The starting design is a nanobody of 117 residues, directed against a DUF5753 domain-containing protein from Streptosporangiaceae. Every structure and binding outcome described here comes from computation, and none has been measured by experiment.

The target sequence is: MDIRRTTVPGSGIIHHYDTRQGDHVGVMVFDDGRRALMIYDGGDADVPSHVVDLDGDEADWVAELLHSRSLADRLSAVERRLAQLIGRRS

The starting nanobody is: DVQLVESGGGVVQPGGSLRLSCVASGYTSNFYWQGWYRQAPGKEREKVAHILWDGSAKYADSAKGRFTISRDESKNTVYLQMNSLRPEDTAAYYCRALDLGGLAFYWGQGTLVTVSS

Predicted starting complex, target first:
Amino acid sequence: MDIRRTTVPGSGIIHHYDTRQGDHVGVMVFDDGRRALMIYDGGDADVPSHVVDLDGDEADWVAELLHSRSLADRLSAVERRLAQLIGRRS
Amino acid sequence: DVQLVESGGGVVQPGGSLRLSCVASGYTSNFYWQGWYRQAPGKEREKVAHILWDGSAKYADSAKGRFTISRDESKNTVYLQMNSLRPEDTAAYYCRALDLGGLAFYWGQGTLVTVSS
Repeated sequence: MDIRRTTVPGSGIIHHYDTRQGDHVGVMVFDDGRRALMIYDGGDADVPSHVVDLDGDEADWVAELLHSRSLADRLSAVERRLAQLIGRRS
Repeated sequence: DVQLVESGGGVVQPGGSLRLSCVASGYTSNFYWQGWYRQAPGKEREKVAHILWDGSAKYADSAKGRFTISRDESKNTVYLQMNSLRPEDTAAYYCRALDLGGLAFYWGQGTLVTVSS
């Protein structure tokens, strides 16, 4: 998966993802914390075909569903990495 | 709400020129993307040109070298300068915009261009 960023001055950053299957998806992260999903149909790489506006709670919920590991699992992984690092230095 | 209003259409002879205008009104922030589409009788709507927030522009093959898209931010207006017009350019022309403030696409109502002798 290839990742590119487009900075839109005064608005935020669009993170572009090209999946291995050839799909183009954008995630707009606004300066004020809003999120939007942008789907590009391949006919025009400069304009999304669909835009989905997400408020903070909606974005968090979708992100949790998209993670292959839950927040709890990610926290546990960090705790294990810290324990390993401390053990190496002790 | 954002409204887009096209103007500048009309009847011209082959080889003639027209400039279309698309004026945005209403409370809005910034357009990420603005474009011109056209639909000839019995055909599907097709993109002719677009301009991004940074001023970069792209054109359909049928428009390259003859049409120029531009933007005047002080007037909230996007233009399509059409030169060397041909009968196959006859269509209803529509402007479209993606507004980042409302995260919505808008269409204008269209302006008719007829190229005939």

Residues are numbered sequentially, not by an antibody scheme. The nanobody lies across a group of strands and an acidic loop. In its CDR3, Leu98, Leu103 and Phe105 cover a largely nonpolar patch around target Val51, and the Gly101 backbone hydrogen-bonds to target Arg34. Binder Tyr32, Trp53 and Leu100 gather around target Val8. At the loop, framework Lys47 forms a salt bridge with target Asp44, while His50 and Lys58 of CDR2 engage target Asp46. This design is the first template, and a mutant takes over that role only by improving on it.

The first mutant changes binder Leu103 to Val and Phe105 to His. The leucine touches target Phe30, Ala36, Val51 and Asp53, and the phenylalanine covers Val47, Pro48 and Val51. The mutant is predicted to bind more tightly and becomes the template. Val103 no longer reaches target Ala36, and His105 keeps only Val51, but binder Tyr32 gains target Pro48 and Leu100 gains Met28. Binder His50 shifts from target Asp46 to Val47. Smaller side chains may let the nanobody settle differently, though neither replacement can be credited alone.

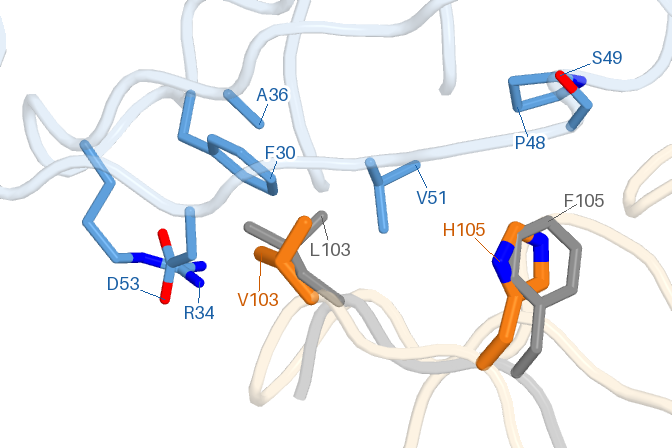
Leu103 to Val and Phe105 to His near target Phe30, Pro48 and Val51, with old side chains gray, new ones orange and target residues blue. Throughout, dashed lines are the polar contacts of just the one model drawn; the text counts only contacts that most of the models share.

Next, binder Trp53 becomes Phe and Leu98 becomes Phe. The tryptophan rests on target Thr7, Val8 and Pro9, the leucine on Pro48 and Val51. The pair is predicted to diminish binding. Phe98 keeps the same partners, whereas Phe53 touches only target Thr6 and Pro9, and the binder's Leu100 backbone loses a hydrogen bond to target Arg34. These losses may contribute.

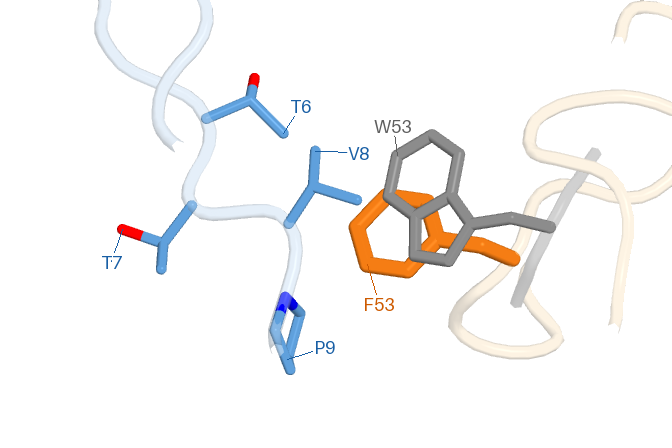
Trp53 to Phe beside target Thr6, Thr7, Val8 and Pro9.

Trp53 to Phe is then paired with Gly101 to Glu, at the CDR3 residue whose backbone bonds to target Arg34. Predicted binding is much weaker. The model finds no reliable placement for the nanobody, so there are no new contacts to explain the loss.

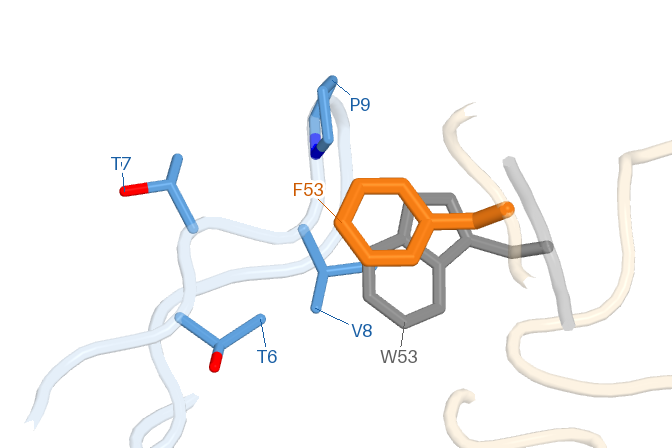
Trp53 to Phe, with target residues Thr6 to Pro9.

Another mutant combines binder Trp33 to Tyr, Leu100 to Ile and Gly101 to Glu. Trp33 touches target Val47, Leu100 lies against Met28 and Phe30, and the backbone at both CDR3 positions bonds to Arg34. These replacements are expected to reduce affinity. Tyr33 hydrogen-bonds to target Asp44, and Glu101 gains a hydrogen bond to Ser11 and a salt bridge with Arg34. However, Ile100 trades target Phe30 for Met38 and loses its backbone bond, and binder Leu98 leaves target Val51. The new polar bonds may not repay the disturbed packing.

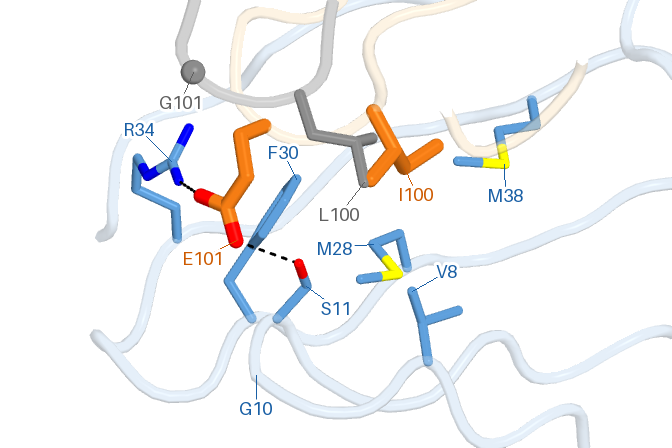
Leu100 to Ile and Gly101 to Glu among target Ser11, Met28, Phe30, Arg34 and Met38.

Binder Tyr32 sits against target Val8, Ile14 and Pro48 and hydrogen-bonds to the Asp46 backbone, while binder Gly102 only grazes target Asp53. With Tyr32 to Ile and Gly102 to Lys, the nanobody is predicted to bind far more weakly. Its position becomes uncertain. Isoleucine has neither ring nor hydroxyl, which is one plausible cause.

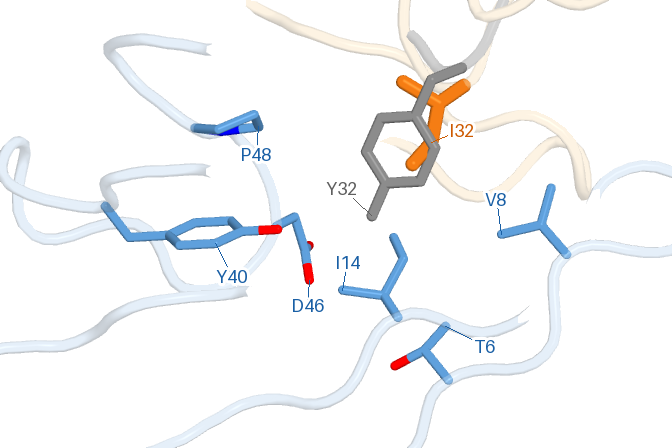
Tyr32 to Ile near target Val8, Ile14, Asp46 and Pro48.

Binder Trp33 to Glu and Lys58 to Asn alter, respectively, the contact with target Val47 and the salt bridge with Asp46. They are expected to reduce affinity sharply. No dependable complex emerges, but adding negative charge and removing positive charge beside an acidic loop is probably unfavorable.

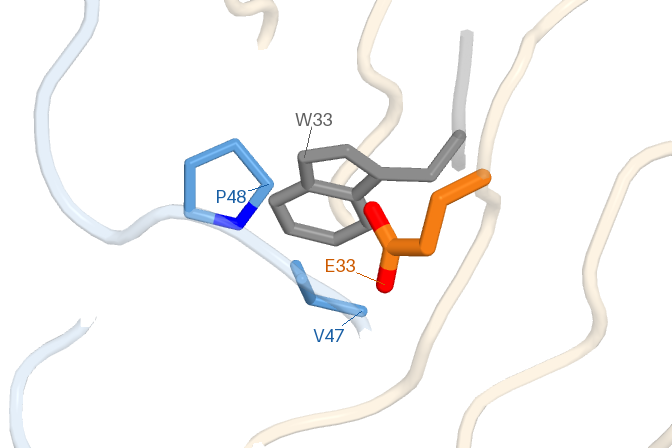
Trp33 to Glu beside target Val47 and Pro48.

Lys58 to Asn recurs with Trp53 to Pro, which replaces the ring lying on target Thr7, Val8 and Pro9. A large drop in binding is predicted, and the model cannot settle on an arrangement. Asparagine cannot form the salt bridge, and proline offers little surface and may distort CDR2.

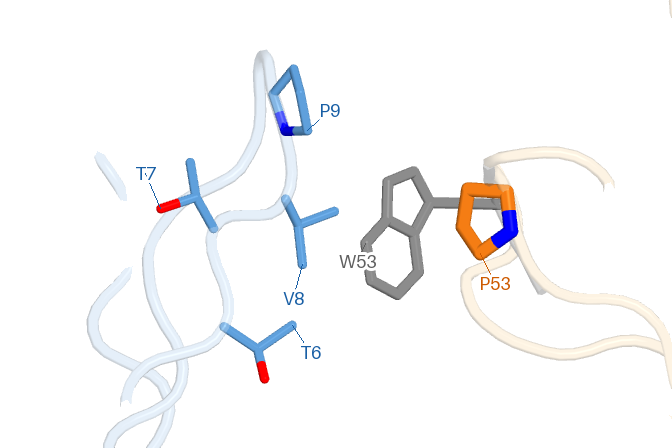
Trp53 to Pro, laid onto the template's pose, near target Thr6 to Pro9.

Within CDR1, Asn30 to Gln lengthens a side chain that hydrogen-bonds to target Ser11, and Tyr32 to Phe removes the hydroxyl from the residue bonded to the target's Asp46 backbone. Together they are predicted to diminish binding greatly, leaving no trustworthy structure. Both are conservative replacements, so the precise geometry of one or both hydrogen bonds may matter.

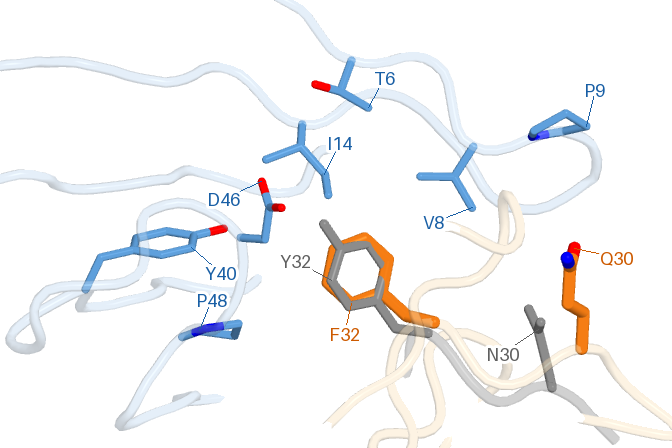
Tyr32 to Phe and Asn30 to Gln, with target Val8, Pro9, Ile14, Asp46 and Pro48.

The next mutant carries binder Ser29 to His, Gly101 to Glu and Val103 to Leu. Ser29 has no lasting partner, Gly101 bonds to target Arg34, and Val103 touches Phe30, Val51 and Asp53. It is predicted to bind much more weakly. With the interface unresolved the cause is unclear, though every Glu101 mutant so far has fallen below its template.

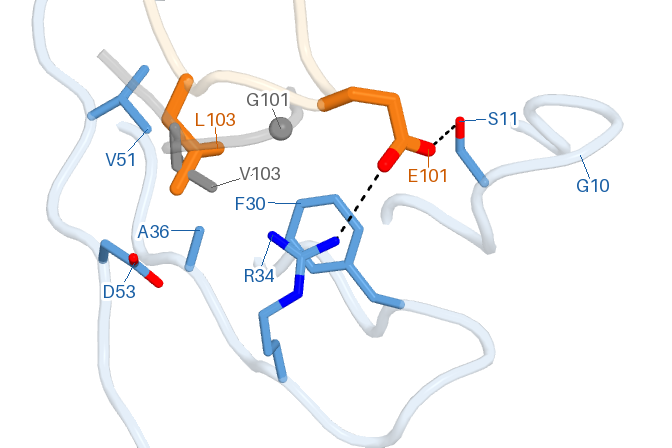
Val103 to Leu and Gly101 to Glu near target Ser11, Phe30, Arg34 and Val51.

Binder Trp33 to Tyr, Trp53 to Phe and Val103 to Leu change the residues resting on target Val47, Pro9 and Phe30, respectively. Expected affinity falls steeply. The model yields no convincing complex, and nothing singles out one of these mild replacements.

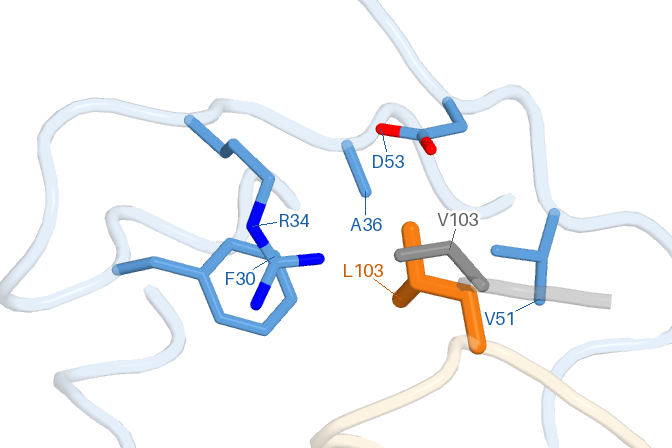
Val103 to Leu among target Phe30, Ala36, Val51 and Asp53.

Binder Tyr32 to Pro, His50 to Val and Gly102 to Asp act on the ring beside target Val8, a contact with Val47 and a glancing contact with Asp53. The set is predicted to diminish binding severely, and no placement is well supported. Proline cannot reproduce the tyrosine's interactions, and the new aspartate may be repelled by target Asp53.

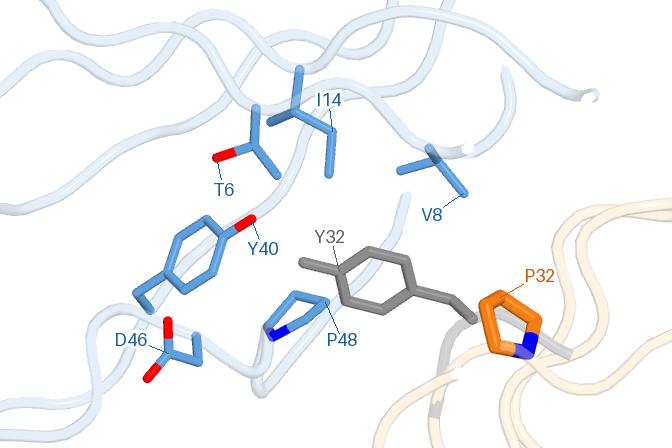
Tyr32 to Pro near target Val8, Ile14, Asp46 and Pro48.

In CDR3, Leu98 to Phe enlarges the residue on target Pro48 and Val51, and Asp99 to Ala changes one with no persistent contact. The mutant is predicted to bind more weakly. Phe98 adds target Val47 and binder His50 returns to target Asp46, but binder Tyr32 loses target Pro48 and Leu100 loses Phe30. These exchanges do not clearly explain the result; Asp99 might help shape CDR3.

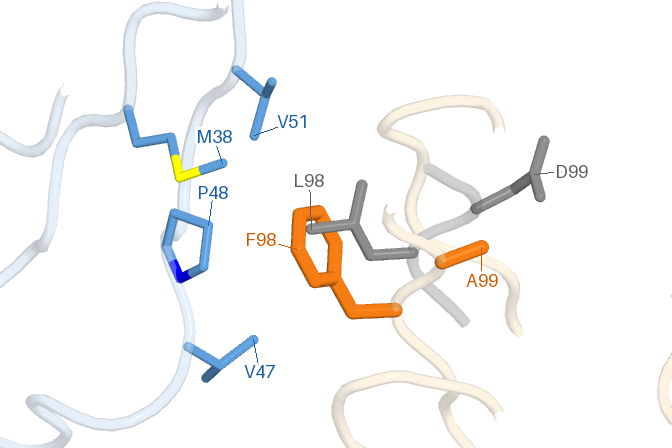
Leu98 to Phe and Asp99 to Ala, with target Met38, Val47, Pro48 and Val51.

Binder Leu98 to Ile, Leu100 to Phe and Val103 to Ile reshape the side chains covering target Pro48, Val51, Met28 and Phe30. They are expected to reduce affinity greatly, and the binding mode is left undefined. All remain hydrophobic, which suggests that shape matters here too.

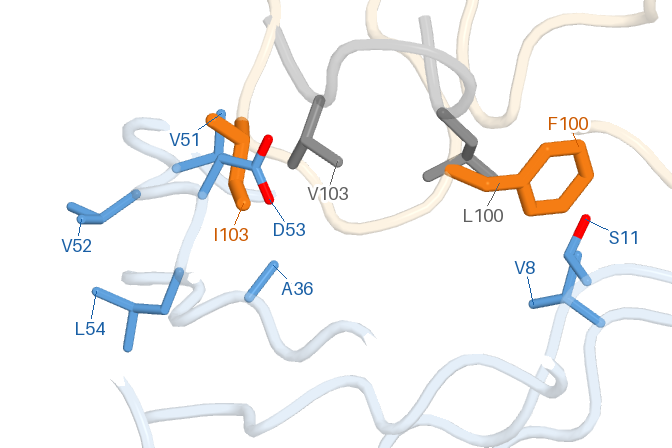
Leu100 to Phe and Val103 to Ile, laid onto the template's pose, near target Val8, Ala36, Val51 and Asp53.

Binder Tyr32 to Arg accompanies Leu100 to Phe, replacing the residues that meet target Val8 and Ile14, and Met28 and Phe30, respectively. Binding is predicted to be far weaker, with no credible docking. A charge may suit this nonpolar surface poorly, or the new ring may crowd it.

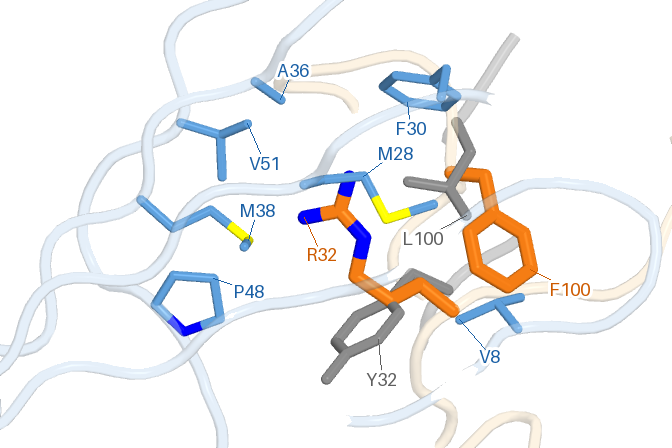
Tyr32 to Arg and Leu100 to Phe among target Val8, Met28, Phe30 and Pro48.

Binder Gly102 and Ala104 merely brush target Asp53 and Val51. Changing Gly102 to Ala and Ala104 to Asn is predicted to diminish binding substantially. The complex is too uncertain to inspect, and such slight original contacts do not explain the loss, although CDR3 might change shape.

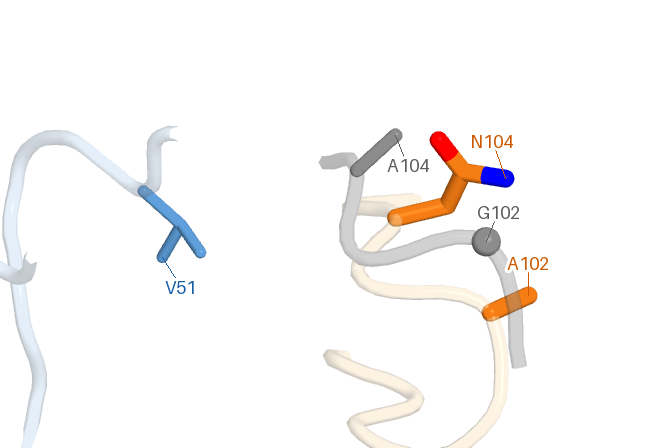
Gly102 to Ala and Ala104 to Asn near target Val51.

A further mutant joins binder Trp33 to Tyr, Leu98 to Phe and Val103 to Leu. The old residues touch target Val47; Pro48 and Val51; and Phe30, Val51 and Asp53, respectively. It is predicted to bind much more tightly and becomes the template. Tyr33 hydrogen-bonds to target Asp44 and lies along Asp46 and Val47, Phe98 adds Val47, and the restored Leu103 regains Ala36. Binder His50 recovers its bond to target Asp46, and binder Arg96 meets target Val47. A closer hold on the loop, together with fuller packing beside it, probably accounts for the gain. Each replacement has also appeared in weaker mutants, so the benefit seems to depend on the combination.

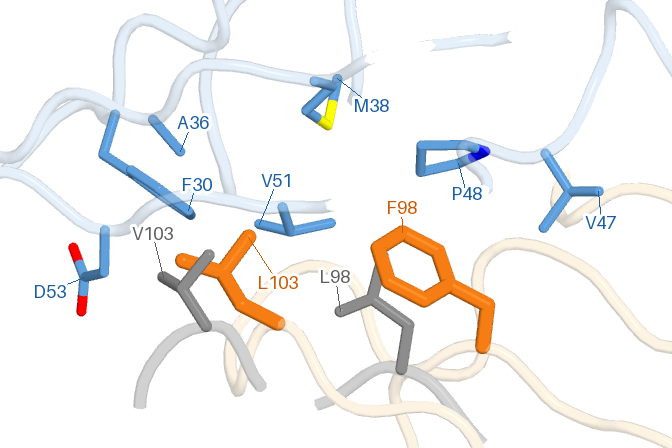
Val103 to Leu and Leu98 to Phe against target Phe30, Ala36, Val47, Pro48 and Val51.

On this template, Trp53 rests on target Val8 and Pro9, and Gly102 has no regular partner. Trp53 to Phe with Gly102 to Leu leaves predicted binding essentially unchanged, so the template stays. Phe53 touches target Thr6 and Val8, and Leu102 makes no lasting contact. Neither tryptophan nor glycine appears indispensable in this setting.

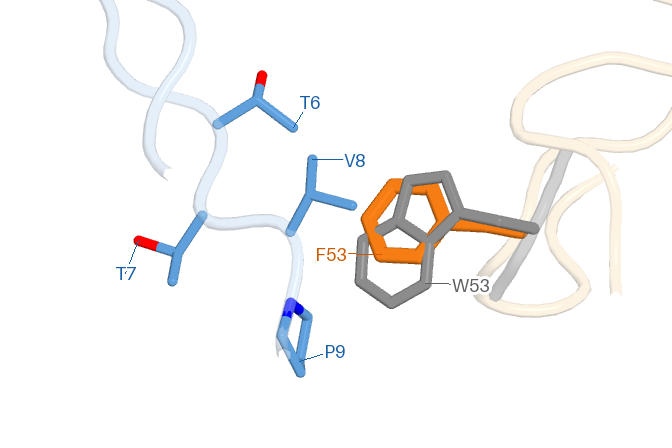
Trp53 to Phe alongside target Thr6, Thr7, Val8 and Pro9.

Binder Arg96 to Met and Phe98 to Leu alter residues that both touch target Val47, with Phe98 also covering Pro48 and Val51. The pair is expected to reduce affinity drastically, and the model cannot place the nanobody with confidence. Leu98 served in earlier templates, so the loss of positive charge near the acidic loop is a suspect, although Phe98 may matter more in this background.

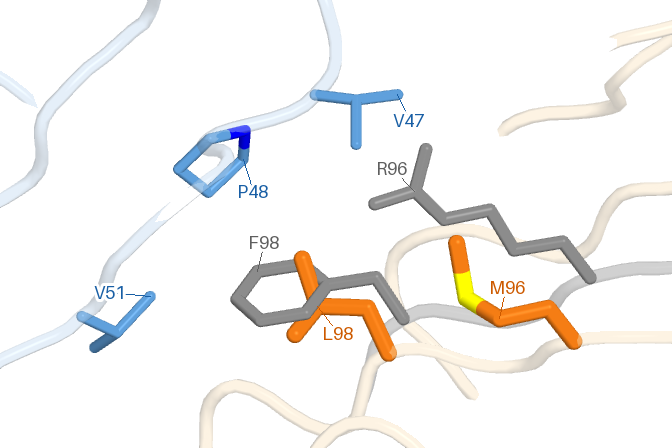
Phe98 to Leu and Arg96 to Met near target Val47, Pro48 and Val51.

The best design overall differs from the start by Trp33 to Tyr, Leu98 to Phe and Phe105 to His. It is predicted to bind far more tightly than the starting nanobody, with moderate confidence in the modelled interface.

Its sequence is: DVQLVESGGGVVQPGGSLRLSCVASGYTSNFYYQGWYRQAPGKEREKVAHILWDGSAKYADSAKGRFTISRDESKNTVYLQMNSLRPEDTAAYYCRAFDLGGLAHYWGQGTLVTVSS

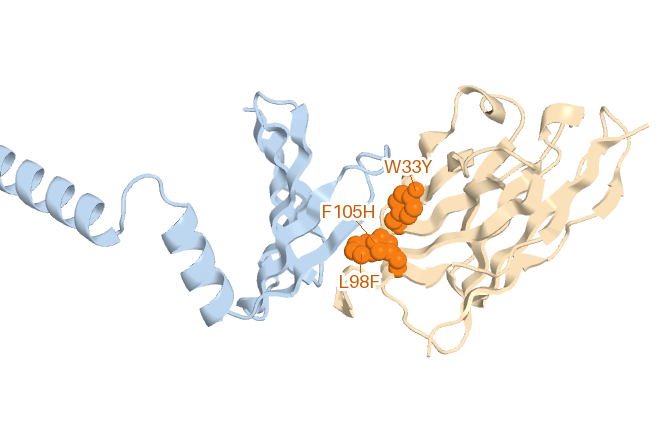
The final complex, with the target pale blue, the binder pale orange and side chains that differ from the start as orange spheres.

Against this target, the predictions favor hydrogen-bond donors and positive charges around the acidic loop: binder Tyr33 and Lys47 for target Asp44, and His50 and Lys58 for Asp46, with Arg96 beside Val47. Next to the loop, they favor well-fitted nonpolar side chains, with binder Phe98 over target Val47, Pro48 and Val51 and Leu103 over Phe30 and Ala36, adopted together with Tyr33. Binder His105 adds a hydrogen bond to the target's Pro48 backbone, and Gly101 supplies the backbone bond to Arg34. Around target Val8, the preferred residues are binder Tyr32, Leu100 and an aromatic ring at position 53.

The predictions disfavor mutants that replace binder Tyr32 or Leu100, remove the charge of Lys58 or Arg96, introduce acids at positions 33, 101 or 102, or put proline at 32 or 53. Because these replacements were always made alongside others, the warnings apply most firmly to the combinations tested.